The target was a MORN repeat protein from Nostocales, or possibly one domain of it. Its site combined largely aromatic and aliphatic strand residues with mostly polar loops, and faced a 63-residue helical minibinder.

Target sequence: MTLKPLFTLSCLFVVTSLSFLSAQKILGQQTSPTNPDPNTAPTSPTTPNTTPTSDPTTIPIPTRQTTSSEFSQLPCDQDQQLSSPPQVKGKPTWENSTYKYYGDINPKTKEANGRGLMIFKQSDFQYYGDFKNNKRHGCGRLSYPVESNIHYYLGQFQEDKFQGLGRLKLRNQNEYIGNFVNNKCQGRGVYVFRDKTEQDGSWREDKLEGSDNLSCKQFNNNYR

Starting binder: MSLSAAEREARRQAEIERLRKKIARLAEKIRRRPDAGYTEEELQEIQDQLNDAIHLLIAVARE

Computed backbone of the complex, before any changes:
């Protein structure tokens, strides 16, 4: 089981854009409001910055940095098609008793490779995004079934796992924006509550370090 | 280790079916939560298991 850690991170997204074109008949792409995600990460800019301008030796005082400066332009947020899952018409590229697949394939192996939509038949969850050799990769959106407390993940994938920068939106309107490792909220990130307050810091195994009870996936986080 | 391609596919299909049934069962528990009296901790565990099973099914269902 040797991973092919060909994580040459470069612009797989450019290739993805080409795949995007070839899959566009699958897409009724629009920035539809099926997911009324409020604003992205920039959430609390209102504190006035009263930096004294007359102090020539002061490096700029770090004002209260919001998530907007660190996570304001996530890589996958630039892919507007991921904001609205496409509506599909016609015959899937591949179908079995478990799922339908619409999208790009490697013509020799028939593996998913490029941009595609994978819809599972027994519940209403789906993945739309990039694939490499049948594995979720690049940028994508996983939409969870209605029974899950998670609404969707939109972000980077590698080898079928959340890996890199993304956002995890919960159905209670809270969301985590930041780094993921191996499907876990891990590294730098910010948790934005429904009321727009924020908890910013280092995360490990889905939990904010220095917090007893804040998990990025927890249904019953203290809601205010 | 000489599992044939057919044997590997049969194992994969069995795992798919196991995960499909697990997801259906967990989703049903969540739909029944108002009547079932689950604690918040129990609901969280059910949610975690559902979300993990979804990831596993997607990974296994690919060819």
């Amino acid at each position: 089981m040797t991973l092919k850690p060909l994580f040459t991170l470069s612009c797989l997204f450019v290739v993805t854009s080409l795949s995007f074109l070839s899959a566009q008949k699958i897409l009724g792409q629009q920035t539809s409001p099926t997911n009324p995600d409020p604003n992205t990460a920039p959430t609390s800019p209102t504190t006035p910055n009263t930096t004294p301008t007359s102090d020539p030796t002061t490096i700029p005082i770090p004002t209260r940095q919001t998530t907007s400066s660190e996570f304001s332009q996530l890589p996958c947020d630039q892919d507007q098609q991921l904001s609205s899952p496409p509506q599909v018409k016609g015959k899937p590229t591949w179908e079995n008793s478990t799922y339908k697949y619409y999208g790009d394939i490697n013509p020799k192996t028939k593996e998913a490779n490029g941009r595609g939509l994978m819809i599972f038949k027994q519940s209403d969850f789906q993945y739309y995004g990039d694939f490499k050799n049948n594995k979720r990769h690049g940028c994508g959106r996983l939409s969870y079934p209605v029974e899950s407390n998670i609404h969707y993940y939109l972000g980077q994938f590698q080898e079928d796992k959340f890996q890199g920068l993304g956002r995890l939106k919960l159905r209670n309107q809270n969301e985590y924006i930041g780094n993921f490792v191996n499907n876990k909220c891990q590294g730098r990130g910010v948790y934005v509550f429904r009321d727009k307050t924020e908890q910013d810091g280092s995360w490990r195994e889905d939990k904010l370090e220095g917090s007893d009870n804040l998990s990025c996936k927890q249904f019953n986080n203290n809601y205010r | 280790m000489s599992l044939s391609a057919a044997e590997r596919e049969a194992r994969r299909q069995a795992e798919i079916e196991r995960l499909r049934k697990k997801i259906a069962r967990l989703a049903e528990k969540i739909r029944r939560r108002p009547d079932a009296g689950y604690t918040e901790e129990e609901l969280q565990e059910i949610q975690d298991q559902l979300n993990d099973a979804i990831h596993l099914l997607i990974a296994v269902a690919r060819e």

All structures and outcomes were computed, and none came from an assay. Each step made one or more swaps in the reference, the best binder up to that point.

## Step 1: position 50

With Leu50→Lys, the binder was predicted to hold the target far less firmly. Leu50, in helix 2, had rested against target Glu147 and Ser148, whereas the variant could not be placed reliably. Despite the nearby acid, a charge may have been costly to bury here.

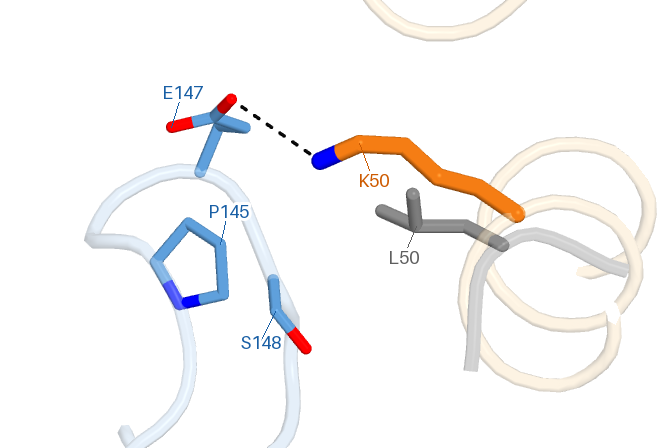
Leu50→Lys, with the old side chain gray, the new one orange, and target Pro145, Glu147 and Ser148 blue. Dashes in these pictures mark polar contacts in a single prediction; only those that persist from model to model count as bonds in the text.

## Step 2: position 40

Glu40→Ser had essentially no computed effect on binding and was not kept. In helix 2, serine replaced a packing contact with a hydrogen bond to the same target residue, Asn220, and the binder shifted.

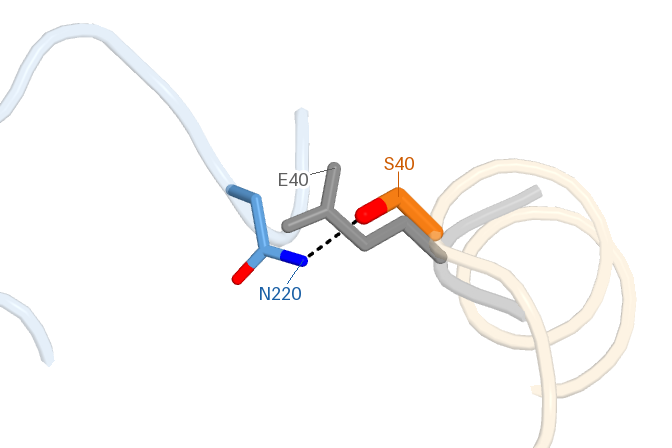
Glu40→Ser beside target Asn220.

## Step 3: position 30

Of the reference and the Ile30→Arg variant, the better predicted binder was by far the reference. Ile30, in helix 1, had touched target Glu147. Arginine could in principle pair with that acid, but no dependable complex emerged, suggesting a need for a compact nonpolar group.

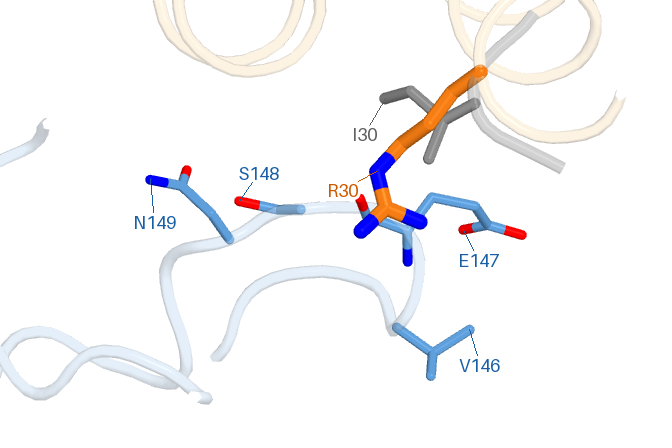
Ile30→Arg overlaid on the earlier pose, near target Val146 through Asn149.

## Step 4: positions 11, 20 and 62

The Arg11→Glu/Arg20→Leu/Arg62→Met mutant looked like a large setback in the prediction, with no well-defined binding mode. In helix 1, Arg11 had lacked a steady partner and Arg20 had hydrogen-bonded to target Gln122. In helix 2, Arg62 had formed a salt bridge with target Asp160. The loss could not be assigned to any one swap.

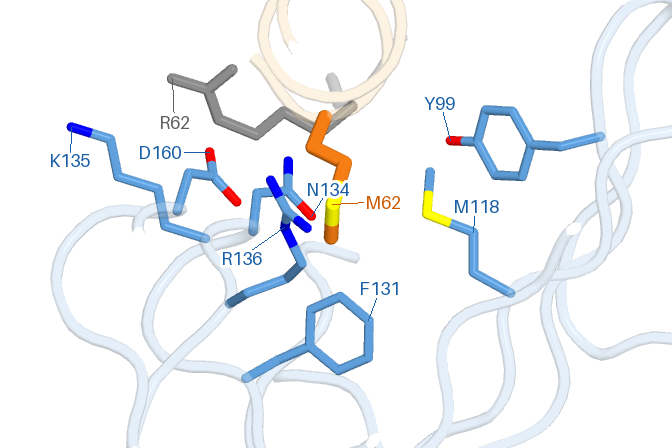
Arg62→Met overlaid on the earlier pose, near target Met118, Lys135 and Asp160.

## Step 5: positions 20, 27 and 47

For Arg20→Asn/Ala27→Leu/Gln47→Arg, predicted affinity was lowered relative to the reference. Asn20 touched target Gln122 without the former hydrogen bond, while Leu27 in helix 1 reached beyond target Glu147 to Ser123 and Pro145. In helix 2, Arg47 lost glutamine's hydrogen bonds to the target backbone at Glu147 and Asn149. The binder moved, and its Gln44 also lost backbone bonds, so the polar losses may have outweighed the added packing.

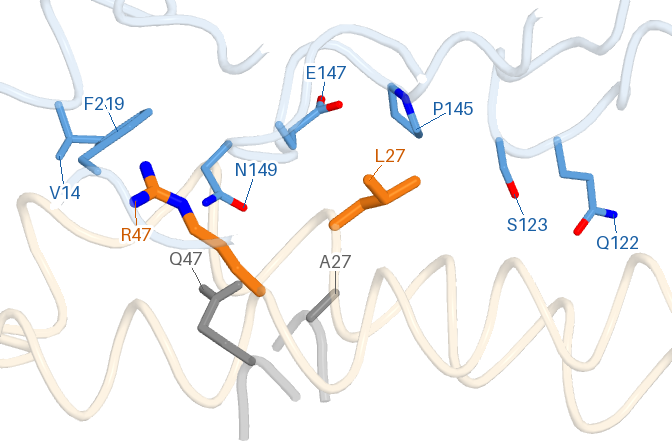
Gln47→Arg and Ala27→Leu near target Ser123, Pro145, Glu147 and Asn149.

## Step 6: positions 20, 51 and 58

The computed verdict on Arg20→Pro/Asn51→Gln/Ile58→Lys was greatly worsened binding, without a trustworthy placement. In helix 2, Asn51 had hydrogen-bonded to target Ser148 and Asn149, and Ile58 had nestled among target Phe120, Phe125, Arg136 and Leu142. Lysine in that largely nonpolar patch and proline within a helix were plausible liabilities, though neither was tested alone.

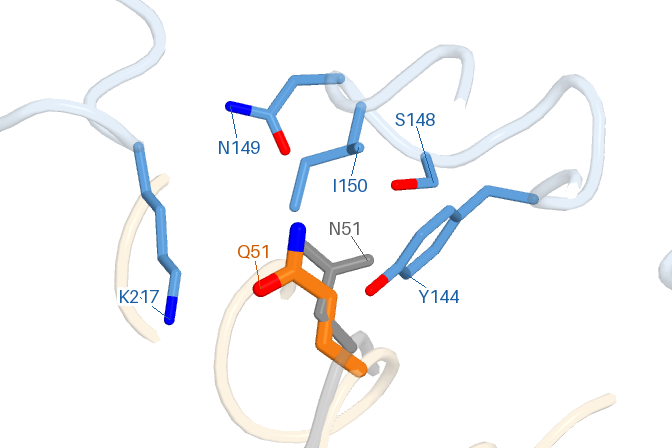
Asn51→Gln overlaid on the earlier pose, near target Tyr144, Ser148 and Asn149.

## Step 7: position 27

With Ala27→Lys, the binder was predicted to hold the target more firmly, and it became the reference. Alanine had reached only target Glu147. In a shifted pose, lysine also lay along target Ser123 and Pro145, hydrogen-bonded to the Ser123 backbone and formed a salt bridge with Asp124. Its long stem and charged tip apparently suited this acidic part of the site.

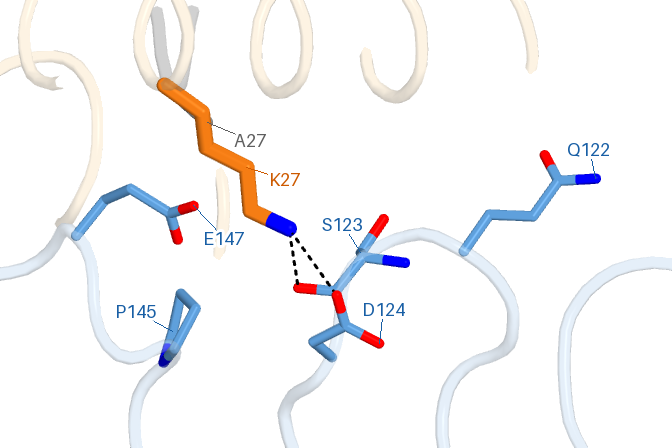
Ala27→Lys with target Ser123, Asp124, Pro145 and Glu147.

## Step 8: position 44

The modelled effect of Gln44→Gly on binding was negligible, and glutamine stayed. This helix 2 residue had bonded to the target backbone at Lys217 and Phe219. The glycine backbone and binder Asp48 instead bonded to target Gln218, perhaps offsetting those losses and others nearby.

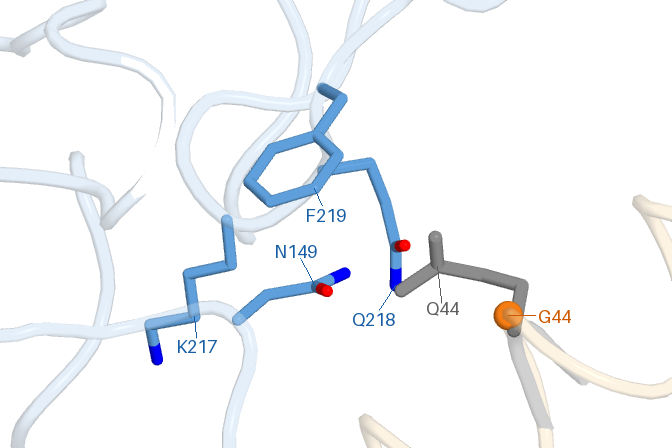
Gln44→Gly near target Lys217, Gln218 and Phe219.

## Step 9: positions 27, 47 and 54

Between the reference and Lys27→Leu/Gln47→Arg/Ile54→Phe, the reference was much the better predicted binder. Leu27 gave up the salt bridge to target Asp124 and the bond to Ser123, and binder positions 47 and 44 again lost their bonds to the target backbone. Phe54 in helix 2 kept contact with target Phe125 but traded Tyr144 and Pro145 for Phe120 and Leu142. Removing Lys27 probably contributed, given step 7.

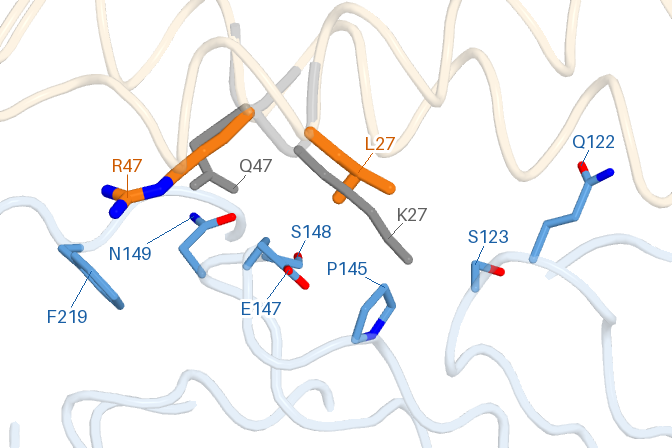
Gln47→Arg and Lys27→Leu near target Ser123, Glu147 and Asn149.

## Step 10: position 30

The Ile30→Asn mutant looked like a setback in modelled binding. Asparagine stayed against target Glu147 and added a hydrogen bond to its backbone, while binder Glu40 lost one to target Asn220. As with arginine, a polar group seemed a poor substitute for isoleucine.

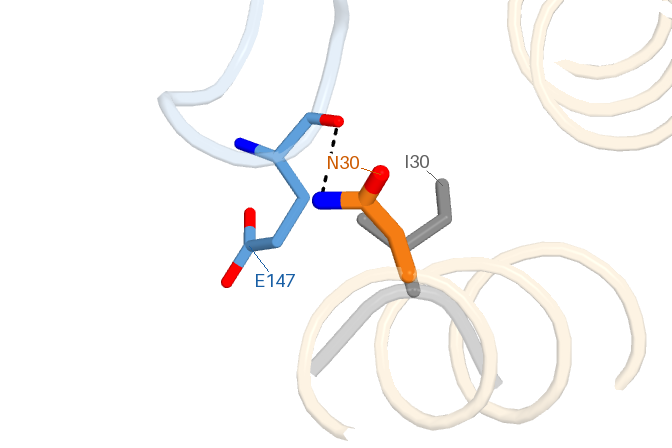
Ile30→Asn beside target Glu147.

## Step 11: position 51

Asn51→Arg sharply lowered the expected affinity. Asparagine had fitted against target Tyr144 and Ile150 while bonding to Ser148 and Asn149, but the variant had no credible docked arrangement. A long, positively charged side chain may have been hard to accommodate there.

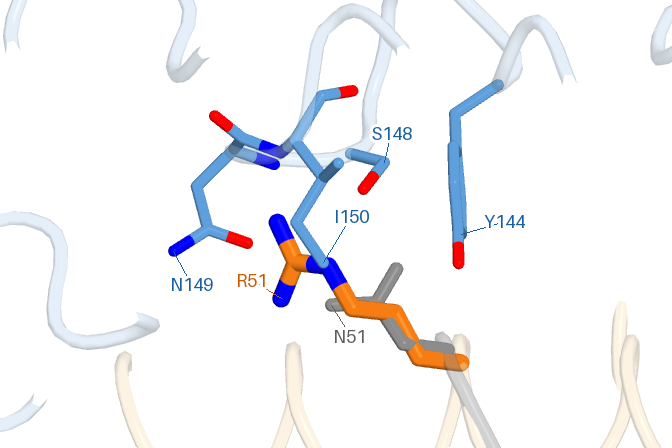
Asn51→Arg overlaid on the earlier pose, near target Tyr144 and Ile150.

## Step 12: positions 20, 51 and 62

For Arg20→Glu/Asn51→Phe/Arg62→Met, the computed verdict was improved binding, and all three swaps entered the reference. Glu20 touched target Gln122 without a hydrogen bond. Phe51 gave up asparagine's polar bonds but extended its packing from target Tyr144 and Ile150 to Phe162, Asn183 and Lys217. Met62 lost the salt bridge to target Asp160, removed a like-charge encounter with Lys135, and settled against Met118 and Phe131, its backbone bonding to Asn134.

Broader nonpolar packing may have outweighed the lost hydrogen bonds, including those from binder Glu40 and Gln44. No swap could be credited alone, and Met62 had also appeared in the much poorer combination of step 4.

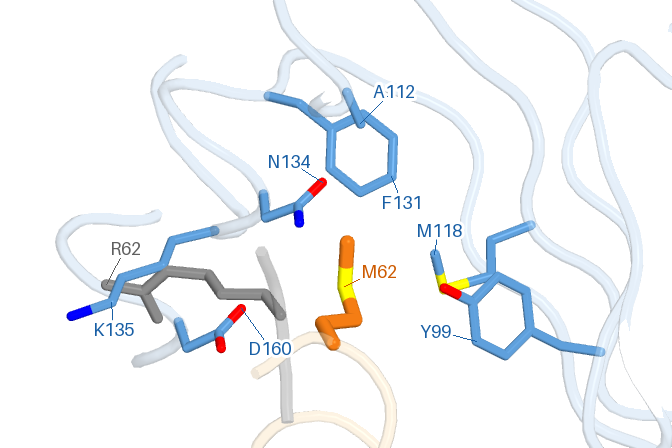
Arg62→Met with target Met118, Phe131, Asn134, Lys135 and Asp160.

## Step 13: position 59

With Ala59→Val, the binder was predicted to hold the target about as firmly, so alanine remained. In helix 2, valine rested on target Asp160, which alanine had only grazed, and binder His55 met target Leu142 in a shifted pose. Nonpolar bulk against an acid presumably offered little.

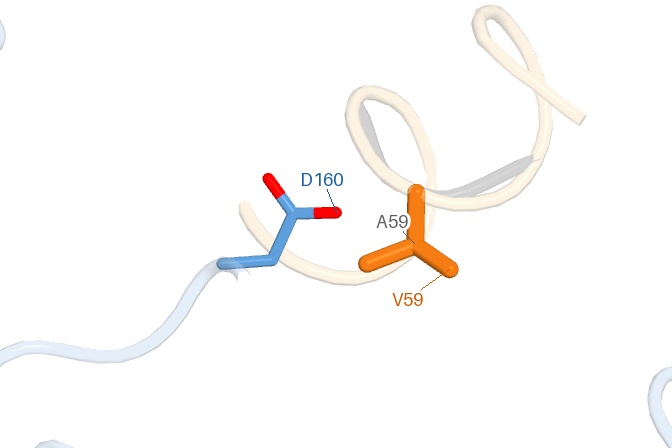
Ala59→Val beside target Asp160, with the old binder overlaid on the new pose.

## Step 14: position 47

Gln47→Asn had no appreciable effect on predicted binding and was not adopted. The shorter amide kept the bond to the target backbone at Asn149 but lost that at Glu147. As the binder shifted, its Asp48 bonded to target Gln218 and its Lys27 stopped packing against target Ser123. These changes may have roughly cancelled.

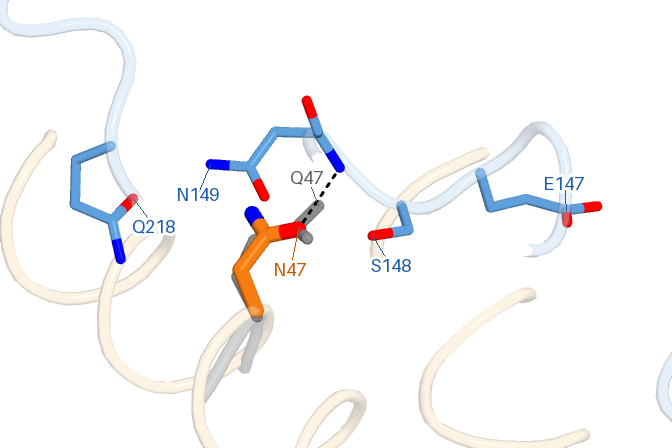
Gln47→Asn near target Glu147, Asn149 and Gln218.

## Step 15: positions 27, 51 and 62

Of the reference and Lys27→Glu/Phe51→Asn/Met62→Phe, the better computed binder was the reference, by a wide margin. Glu27 lost the salt bridge to target Asp124 and put a negative charge beside Glu147. Asn51 no longer reached target Phe162, Asn183 or Lys217. Phe62 added contacts with target Trp94, Tyr99 and Ala112, and the shifted binder paired its Glu63 with target Lys135. The charge reversal was a likely, but not isolated, cause of the decline.

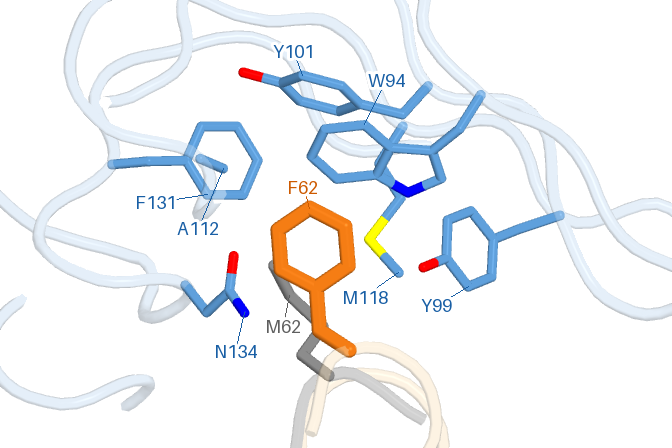
Met62→Phe among target Trp94, Tyr99, Ala112, Met118 and Phe131.

## The resulting design

The best design came from step 12. It carried Arg20→Glu/Ala27→Lys/Asn51→Phe/Arg62→Met and was predicted to bind better than the start, with a confidently modelled interface.

Final binder: MSLSAAEREARRQAEIERLEKKIARLKEKIRRRPDAGYTEEELQEIQDQLFDAIHLLIAVAME

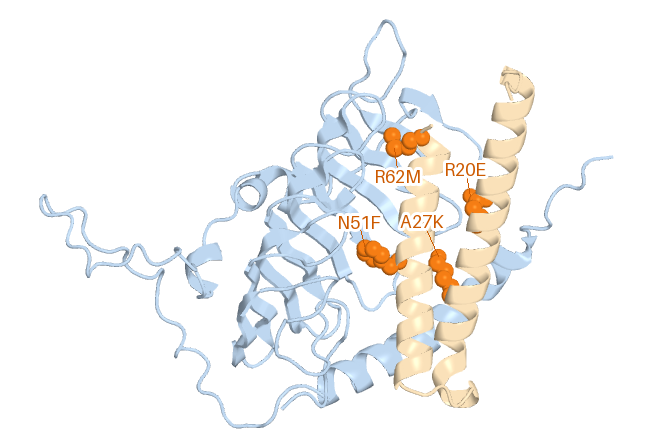
The final complex, with the target pale blue, the binder pale orange and side chains changed from the start as orange spheres.

The predictions favored a largely nonpolar face on binder helix 2. Phe51, Ile54, Leu57, Ile58, Ala61 and Met62 covered a surface including target Tyr99, Phe120, Phe125, Phe131 and Tyr144, although Phe51 and Met62 were supported only jointly with Glu20. Hydrogen bonds came from binder His55, never varied, and from an amide at position 47, either glutamine or asparagine. On helix 1, lysine at position 27, paired with target Asp124, gave the only gain traced to a single swap, and isoleucine was preferred at position 30.

Binder positions 40, 44 and 59 tolerated the swaps tried. The predictions argued against positive charge at 30, 50 or 51 and asparagine at 30. On the weaker evidence of combined swaps, they also disfavored arginine at 47, lysine at 58, proline at 20 and an acid at 27.